User: My target is the ribonuclease P protein component from Candidatus Saccharibacteria: MLERRFRFHGQGGLRWLYRKGRSVSNQHMSLKYSRNASRVHSRFTVVVTKKVYKAAAKRNRIRRRVYEIVRRHWQQIEAPYDIALTVRDPLALVMPPEELSQAVLGLLASARLLKNQQVEGGLK

My starting binder is a nanobody: QVQLQESGGGLVQAGGSLRLSCVASGRTSSDDVRVWFRQAPGKERKFVAAIHLSVTYVAESVKGRFTISRDNAKNTVHLQMNSLKPEDTAVYYCHSLDYDGDDSYWGKGTQVTVSS

Predicted structure:
């Protein structure tokens, strides 16, 4: 799980990011991001709404799966950015770990948020 | 309550094909996530393939050999298994995840045995 100090806190920062941030997306998820020069470290949040699953346990499992990918690659993520990843696809609950990683890391690469552009598992 | 019925398993020689079916009955939705898992003896249950609406995924170990598809009129999901190998031997389970609800459902499984 990604350390709490690297996660978003509070609703105000998230609203601003959605209004003013840049965006990239794929068929499963979207990424909003904005540089935050007032910070040293990036902040990351994973959003899964009730539109994906009504059950909180299912939404929380998706969040844990994505946060683990982010945690493992944290040193490769550019700083200082505020980053929100919104999962729209119910398949994120059951996707093989390598494919979920590819979807997440592919968005970060498209946003130019990966240092050295190296991704795990030899993505196509 | 949703009930899942798998069919189409059996014994087949390596290189052969099988087509599994999973029929859902009861309170069902055409937009559920439908998943095939398999479990070999003494091993944990492993993901094989999933479908939601028109989006599909297959495990890397079966990519290019297995195809998942959906017939919403019959509330049935199919797993076409080609170029079967002995390591594909397992009980194949159908799993359904409600899109709108808290529930998920498992079928009883169908045995697939691939002889060398």
């Amino acid at each position: 799980m990604l350390e709490r100090r690297f996660r978003f806190h509070g609703q105000g920062g998230l609203r601003w990011l959605y209004r003013k941030g840049r965006s990239v997306s794929n068929q499963h998820m979207s990424l909003k991001y904005s540089r935050n020069a007032s910070r040293v470290h990036s902040r990351f949040t994973v959003v899964v709404t009730k539109k994906v699953y009504k059950a909180a346990a299912k939404r929380n499992r998706i969040r844990r799966r994505v946060y683990e990918i982010v945690r493992r690659h944290w040193q490769q993520i550019e700083a200082p950015y505020d980053i929100a990843l919104t999962v729209r696809d119910p398949l994120a609950l059951v996707m093989p770990p390598e494919e979920l990683s590819q979807a997440v890391l592919g968005l970060l690469a498209s946003a130019r948020l990966l240092k050295n552009q190296q991704v795990e598992g030899g993505l196509k | 309550q949703v009930q899942l019925q798998e069919s189409g398993g059996g014994l087949v020689q390596a290189g052969g094909s099988l087509r599994l079916s999973c029929v859902a009955s009861g309170r069902t939705s055409s937009d559920d996530v439908r998943v095939w898992f398999r479990q070999a003896p003494g091993k944990e249950r492993k993901f094989v393939a999933a479908i939601h609406l028109s989006v599909t995924y297959v495990a890397e170990s079966v990519k290019g050999r297995f195809t998942i598809s959906r017939d919403n009129a019959k509330n049935t999901v199919h797993l076409q298994m080609n170029s079967l190998k002995p390591e594909d031997t397992a009980v194949y389970y159908c799993h359904s995840l409600d899109y709108d609800g808290d529930d998920s459902y498992w079928g009883k499984g169908t045995q697939v045995t691939v002889s060398s």

Where does it sit?

Advisor: Its CDR3 loop meets the target's lysine-rich stretch from Lys50 to Lys58. CDR1, CDR2 and the framework cover a hydrophobic target patch from Pro90 to Pro96, bordered by Glu99. Numbering is sequential along each chain, not an antibody scheme. All structures and binding effects here are a model's predictions, not measurements.

User: Binder Tyr99 in CDR3 rests against target Lys51 and Val52. Is p.Tyr99Phe worth it?

Advisor: Probably not; binding is predicted to fall. The model cannot place this variant reliably, and the old contacts don't explain why the hydroxyl would matter. The starting design remains the baseline.

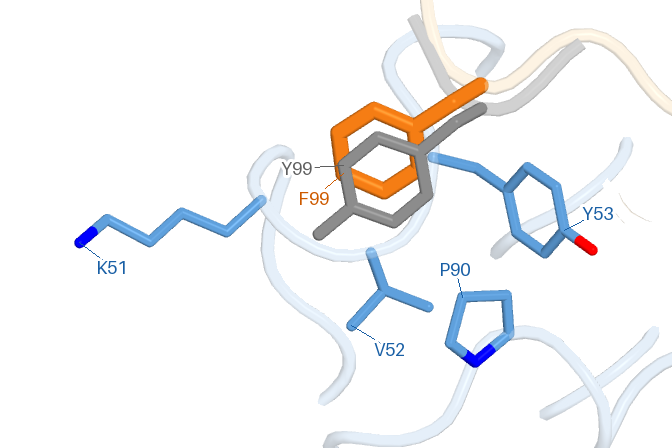
Binder p.Tyr99Phe near target Lys51 and Val52, with the old side chain gray, the new one orange and target residues blue. Only one of the repeated predictions is pictured each time, with dashes for its possible hydrogen bonds; the text goes by what most predictions agree on, which may be fewer bonds.

User: Binder Tyr57 in CDR2 touches target His28, Met95 and Glu99. How would affinity compare with only p.Tyr57His changed?

Advisor: Much higher affinity is predicted, making this the baseline. His57 keeps the Met95 contact and hydrogen-bonds to Glu99, though binder Val55 eases off target Leu91. The shorter ring probably puts a donor at a better distance from the carboxylate.

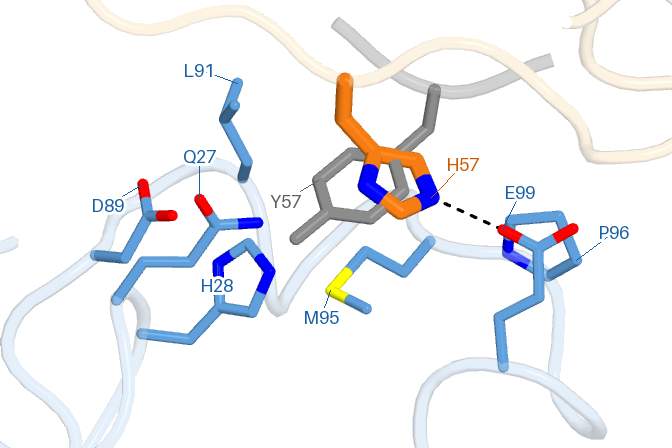
Binder p.Tyr57His near target His28, Met95 and Glu99.

User: Binder Ala59 in CDR2 grazes target Glu99. Is p.Ala59Pro good or bad for binding?

Advisor: Neither, by prediction, so Ala59 stays. Proline also just grazes Glu99. Binder Ala50 and Leu97 gain contacts with target Leu91 and Val94, respectively, and binder Glu60 no longer crowds Glu99's negative charge, without evident benefit.

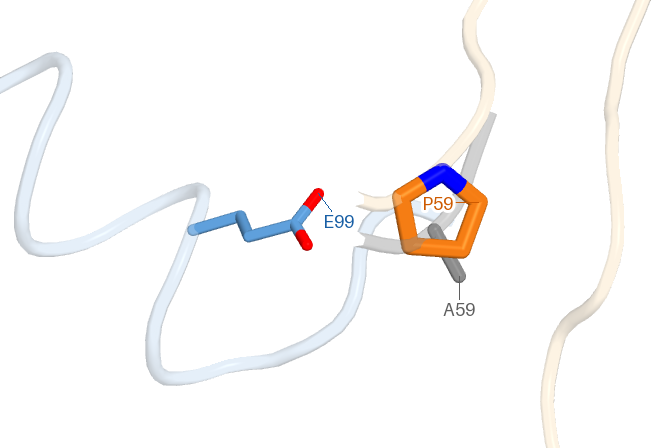
Binder p.Ala59Pro beside target Glu99.

User: Binder Val55 in CDR2 lightly touches target Asp89 and Leu91. True or false: p.Val55Tyr would favor binding.

Advisor: False; it is predicted to disfavor binding strongly. No dependable complex emerges, perhaps because tyrosine is too bulky here.

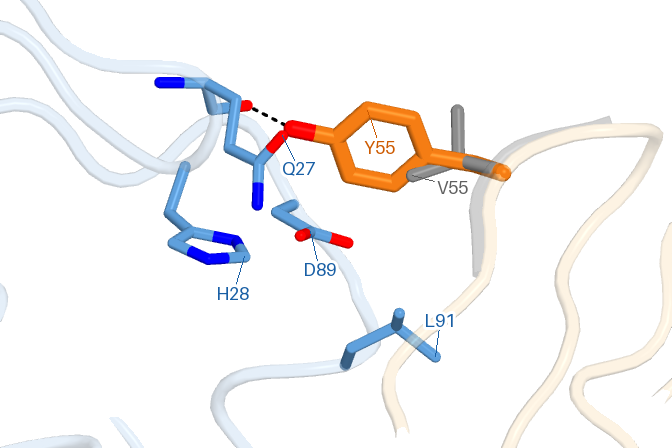
Binder p.Val55Tyr near target Asp89 and Leu91.

User: Binder His52 contacts target Pro90 and Leu91, and binder Leu97 contacts target Leu93. Binder Ala59 skims target Glu99, as binder Asp100 does target Lys54 and Ala55. Do p.His52Leu, p.Ala59His, p.Leu97Ala and p.Asp100Leu together leave binding better or worse?

Advisor: Far worse, the model predicts, with no trustworthy placement. Trimming Leu97 might cost hydrophobic contact, but this round isolates no single mutation.

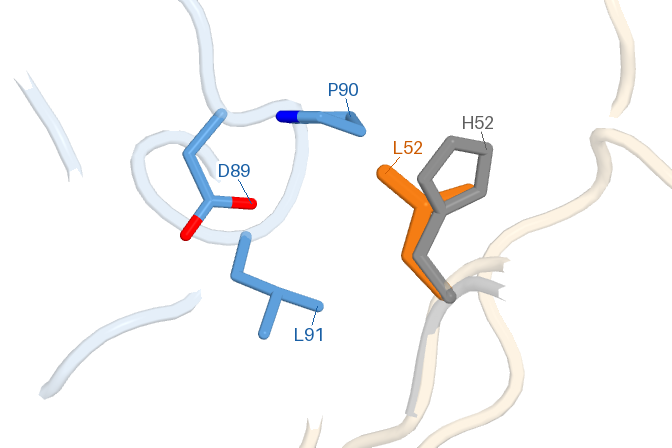
Binder p.His52Leu, laid onto the earlier design's pose, near target Pro90 and Leu91.

User: Binder Val33 contacts target Tyr53, Pro90 and Leu91. Binder Tyr99 now lies along target Lys50 and Val52 through Lys54, hydrogen-bonding to both lysines' backbones. Binder Ala50 brushes target Leu91 and Val94, and binder Asp102 brushes target Ala55, Ala57 and Lys58. Is combining p.Val33Phe, p.Ala50Val, p.Tyr99Asp and p.Asp102Trp worthwhile?

Advisor: Probably not; binding is predicted to fall sharply, and the binding mode becomes uncertain. Losing the ring at 99 while enlarging three other side chains may spoil the fit.

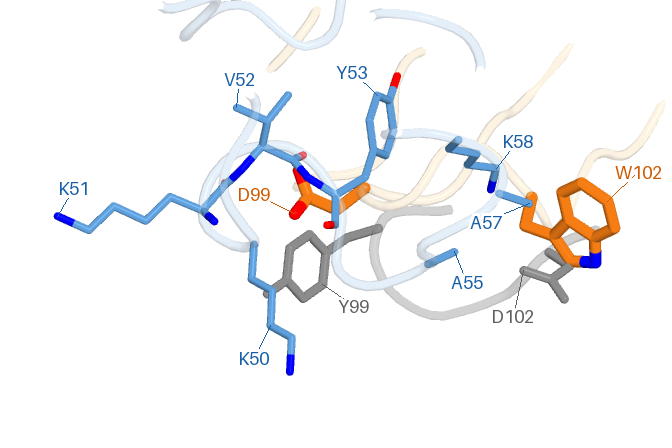
Binder p.Tyr99Asp and p.Asp102Trp, laid onto the earlier design's pose, near target Val52, Tyr53 and Lys58.

User: With binder Tyr99 bonded to target Lys50's backbone, how would p.Tyr99Phe alone compare with this baseline?

Advisor: Much lower predicted affinity, again without a reliable structure. The hydroxyl may help seat the loop in this sequence context. The baseline still carries only p.Tyr57His.

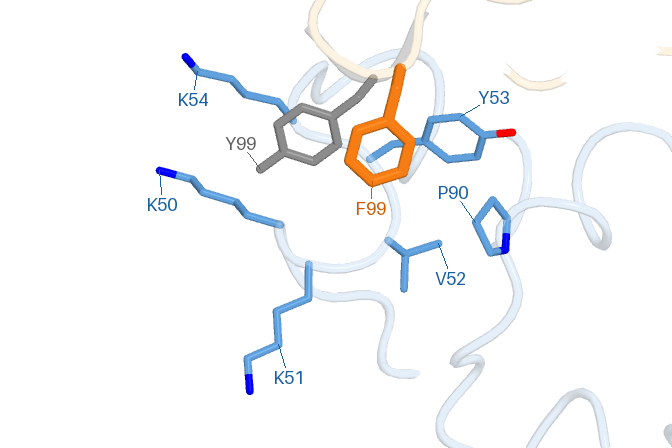
Binder p.Tyr99Phe near target Lys50, Val52, Tyr53 and Lys54.

User: Binder Asp98 in CDR3 hydrogen-bonds through its backbone to target Lys58. Good or bad: p.Asp98Pro?

Advisor: Good for predicted binding, and it joins the baseline. Pro98 keeps that bond, while binder Asp100 now settles against target Lys54 and forms a salt bridge. Proline may hold the loop in a suitable shape.

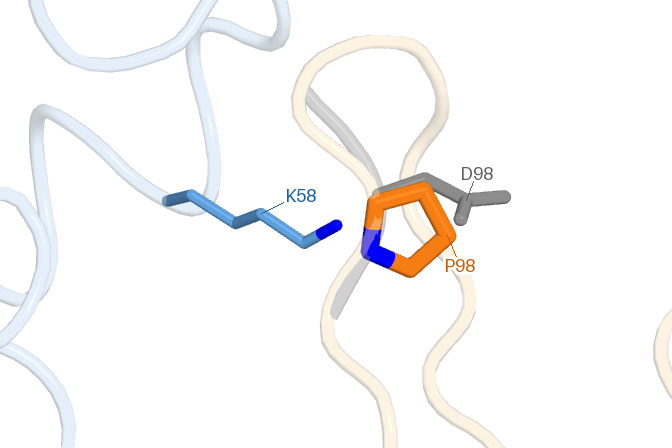
Binder p.Asp98Pro beside target Lys58.

User: Binder His52 in CDR2 leans on target Pro90 and Leu91. True or false: p.His52Ala would favor binding.

Advisor: False; predicted binding is essentially unaffected, so His52 stays. Alanine retains only Leu91, suggesting the ring's contact with Pro90 adds little.

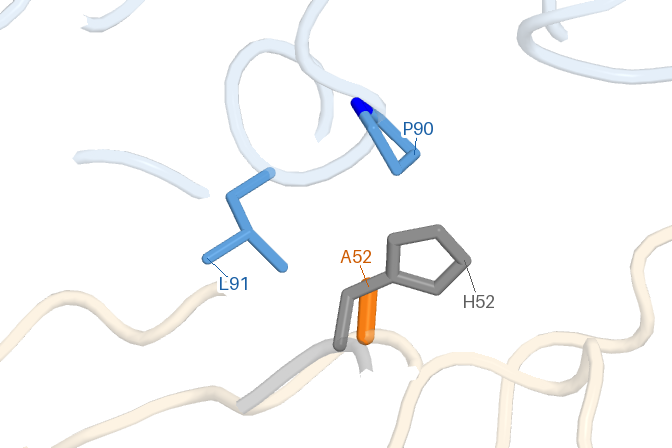
Binder p.His52Ala near target Pro90 and Leu91.

User: Binder Val58 and Ala59 skim target Glu99, binder Leu97 contacts target Leu93 and Val94, and binder Tyr99 holds target Lys50 and Val52 through Lys54. Better or worse with p.Val58Thr, p.Ala59Pro, p.Leu97Phe and p.Tyr99Ala?

Advisor: Far worse in prediction, with no convincing arrangement of the pair. Removing the ring at 99 is a plausible cause, though the other mutations may contribute.

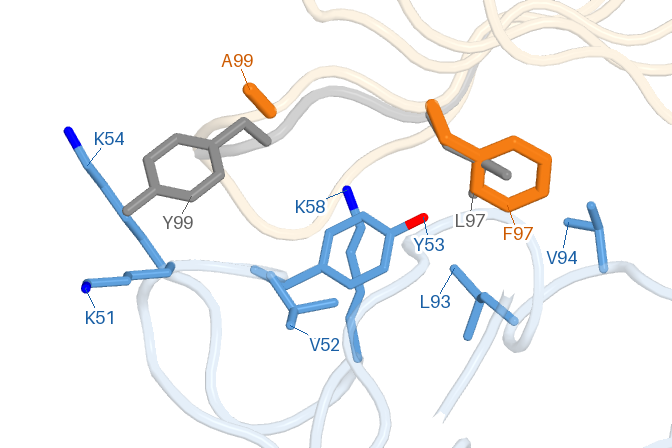
Binder p.Tyr99Ala and p.Leu97Phe near target Val52, Tyr53, Leu93 and Val94.

User: Binder Ala59 still hardly reaches target Glu99. Is p.Ala59Pro alone worth it on this baseline?

Advisor: Not for binding; no change is expected. Proline brushes target Pro96 and Glu99. Binder Val35 and His57 lose their packing with target Val94 and Met95, respectively, and binder Glu60 loses a backbone bond to Glu99, apparently at little cost.

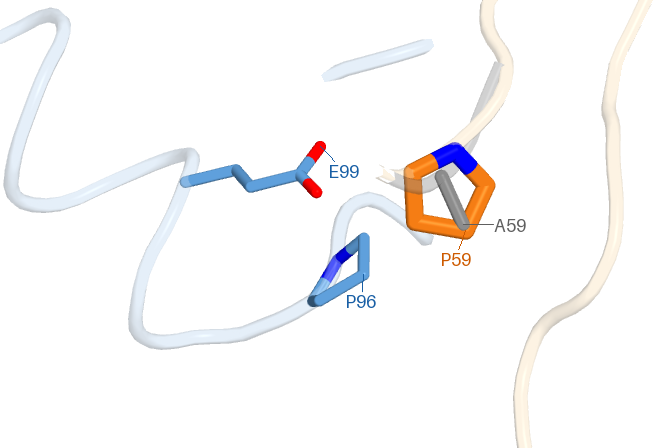
Binder p.Ala59Pro near target Pro96 and Glu99.

User: Imagine p.Ala59Ile at that same marginal contact. How would affinity compare?

Advisor: Predicted affinity is comparable, so alanine stays. Isoleucine also only brushes target Pro96 and Glu99, while binder Val35, His52 and His57 shed some packing. Position 59 seems too peripheral to offer much.

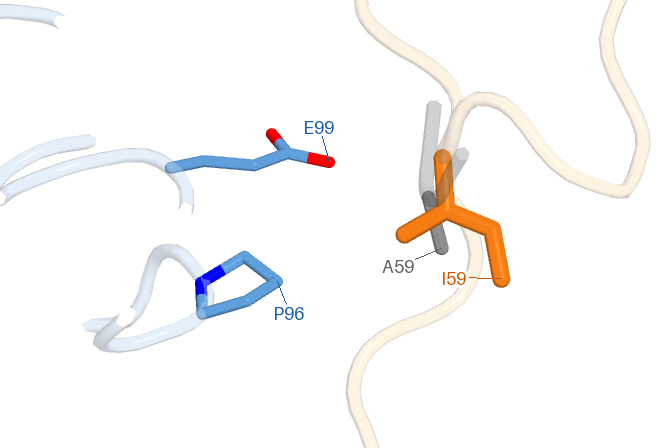
Binder p.Ala59Ile near target Pro96 and Glu99.

User: Binder Leu97 in CDR3 sits against target Leu93 and Val94. Good or bad: p.Leu97Met?

Advisor: Neither, as modelled, and leucine is kept. Methionine retains Leu93 and trades Val94 for target Tyr53 and Lys58, probably an even exchange for a flexible hydrophobic chain.

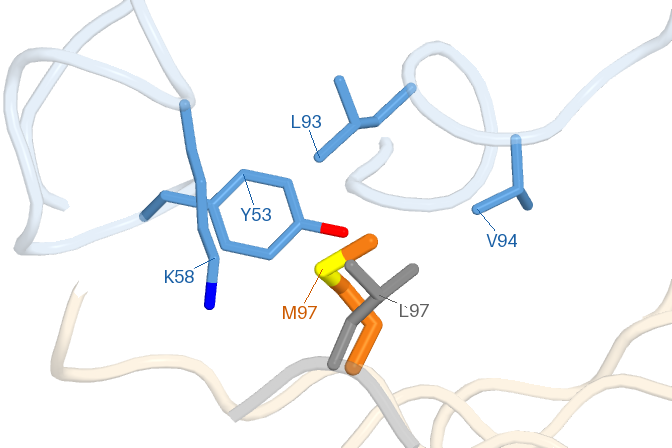
Binder p.Leu97Met among target Tyr53, Lys58, Leu93 and Val94.

User: Binder Val33 contacts target Tyr53, Pro90 and Leu91, which binder Ile51 also grazes. Binder Tyr99 holds the target's Lys50 loop, and binder Asp100 pairs with target Lys54. True or false: p.Val33Ile, p.Ile51Leu, p.Tyr99Phe and p.Asp100Glu together favor binding.

Advisor: False; a large loss is predicted. Binder Ile33 keeps only Tyr53, Leu51 makes no lasting contact, and Glu100 preserves the salt bridge. Binder Phe99 touches target Val52, Tyr53 and Pro90 but lacks the bonds to Lys50 and Lys54. Binder Leu97 also leaves target Leu93, and binder Asp103 releases target Lys58. Both patches seem to loosen, with no one mutation clearly responsible.

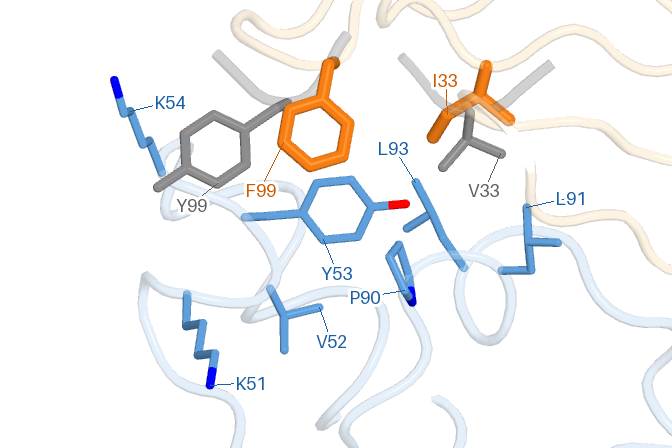
Binder p.Tyr99Phe and p.Val33Ile near target Val52, Tyr53, Pro90 and Leu91.

User: Binder Tyr99 lies along target Val52 through Lys54 and bonds to the Lys50 and Lys54 backbones. Does p.Tyr99Glu leave binding better or worse?

Advisor: Far worse, by prediction. Glutamate merely rests against Lys54. Binder Val33 loses target Pro90 and Leu91, and binder His52 loses Leu91 too. A complementary charge apparently cannot replace the ring's broad packing surface.

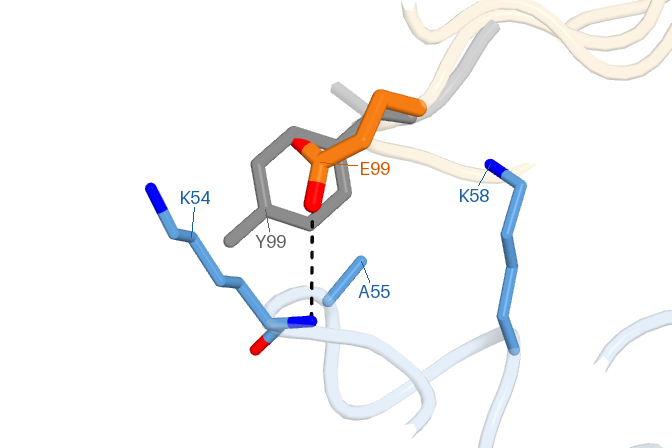
Binder p.Tyr99Glu near target Lys54, Ala55 and Lys58, with the old binder laid onto the new pose.

User: Binder Val35 in CDR1 nestles against target Val94. Is p.Val35Leu worth it?

Advisor: Probably not; weaker binding is expected. Leucine scarcely touches Val94, binder Phe47 loses that contact, and binder Val33 and His52 lose target Leu91. The longer chain may prop the surfaces apart.

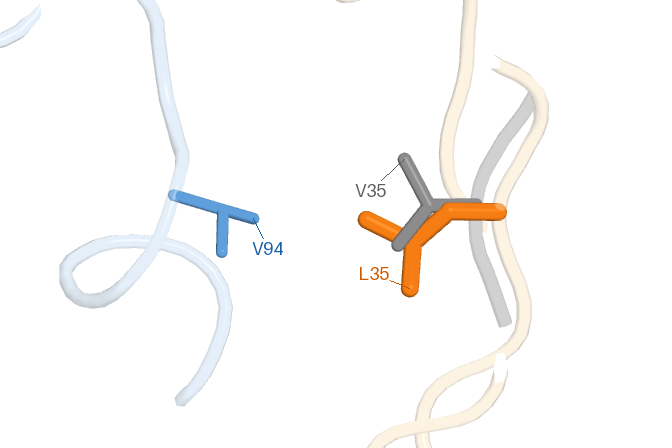
Binder p.Val35Leu beside target Val94.

User: Binder Asp103 in CDR3 bonds through its backbone to target Lys58. How would affinity compare after p.Asp103Asn?

Advisor: Computed affinity is roughly unchanged, so Asp103 stays. Asparagine makes the same backbone bond, suggesting the charge matters little.

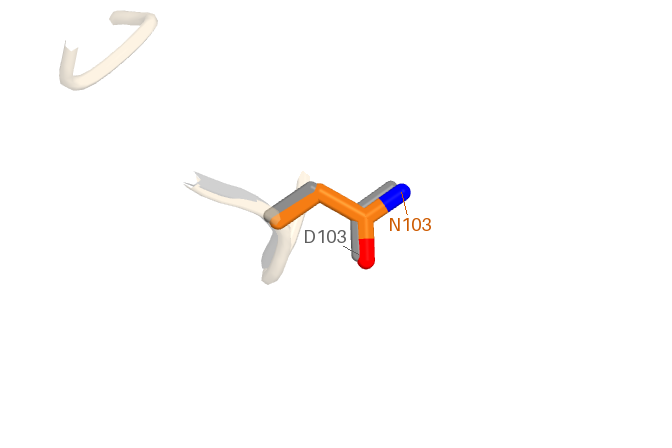
Binder p.Asp103Asn, with no target residue close enough to draw.

User: Binder Pro98 also offers its backbone to target Lys58. Good or bad: p.Pro98Arg?

Advisor: Neither, the model suggests, and proline stays. Arginine keeps the bond, though binder Leu97 leaves target Leu93 and binder Asp100 loses its salt bridge to target Lys54. The earlier gain may therefore owe more to removing aspartate than to proline's rigidity or that bridge.

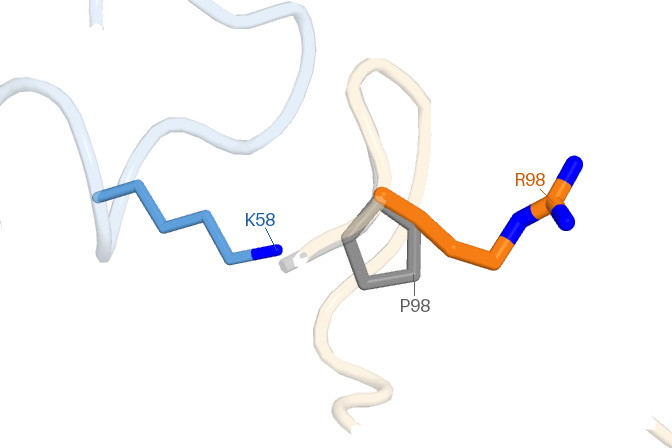
Binder p.Pro98Arg beside target Lys58.

User: Binder Leu53 has no stable target contact. Binder Tyr99 holds target Lys50 and Val52 through Lys54, binder Asp100 pairs with Lys54, and binder Gly101's backbone bonds to target Lys58. Better or worse with p.Leu53Pro, p.Tyr99Phe, p.Asp100Tyr and p.Gly101Thr?

Advisor: Better binding is predicted, and all four enter the baseline. Phe99 loses the Lys50 bond but lies along Val52 through Lys54, pairing backbones with target Lys54 and now Ala55. Tyr100 rests on Lys54, Thr101 keeps the Lys58 bond, and Pro53 still makes no stable contact.

Binder Phe47, Val55 and Glu60 gain packing with target Met95, Leu91 and Glu99, respectively, while binder His52 loses Leu91. The extra backbone pairing may make the hydroxyl dispensable, but the credit belongs to the combination.

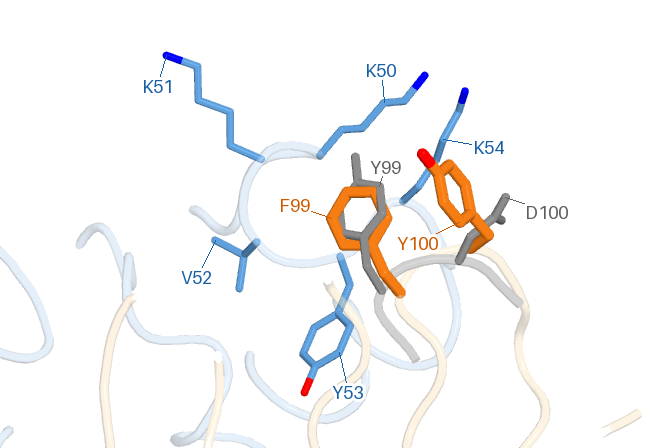
Binder p.Tyr99Phe and p.Asp100Tyr along target Lys50 through Lys54.

User: Which design comes out best?

Advisor: This one, predicted to bind far better than the start: QVQLQESGGGLVQAGGSLRLSCVASGRTSSDDVRVWFRQAPGKERKFVAAIHPSVTHVAESVKGRFTISRDNAKNTVHLQMNSLKPEDTAVYYCHSLPFYTDDSYWGKGTQVTVSS

It carries p.Leu53Pro, p.Tyr57His, p.Asp98Pro, p.Tyr99Phe, p.Asp100Tyr and p.Gly101Thr.

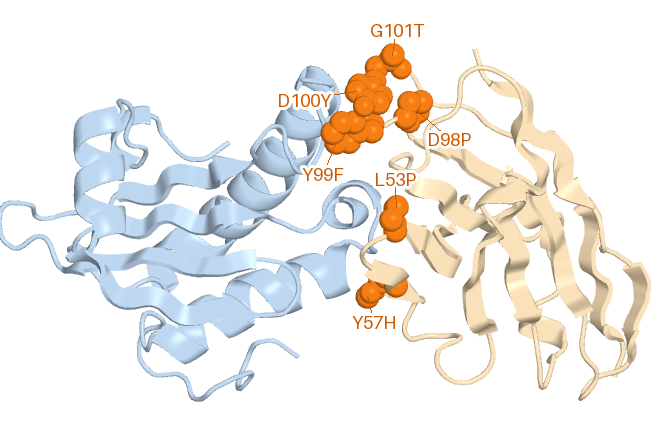
The final complex, with the target pale blue, the binder pale orange and side chains that differ from the start as orange spheres.

User: What does this target want from a binder?

Advisor: The predictions favor a CDR3 that engages the lysine-rich stretch through backbone bonds and packing more than through charge. Binder positions 98, 101 and 103 offer their backbones to target Lys58, with proline or arginine preferred to aspartate at 98. Binder position 99 favors an aromatic ring against target Val52 through Lys54. Tyrosine is the safer choice, since phenylalanine succeeds only in the design with Pro53, Tyr100 and Thr101.

At the hydrophobic patch, they favor keeping binder Val33 and Phe47, leucine or methionine at 97, and histidine at 57 to hydrogen-bond with target Glu99. Binder positions 52 and 59 tolerate some change without gain. The predictions argue against leucine at binder position 35, tyrosine at 55, and replacing the ring at 99 with an acid, even among so many lysines.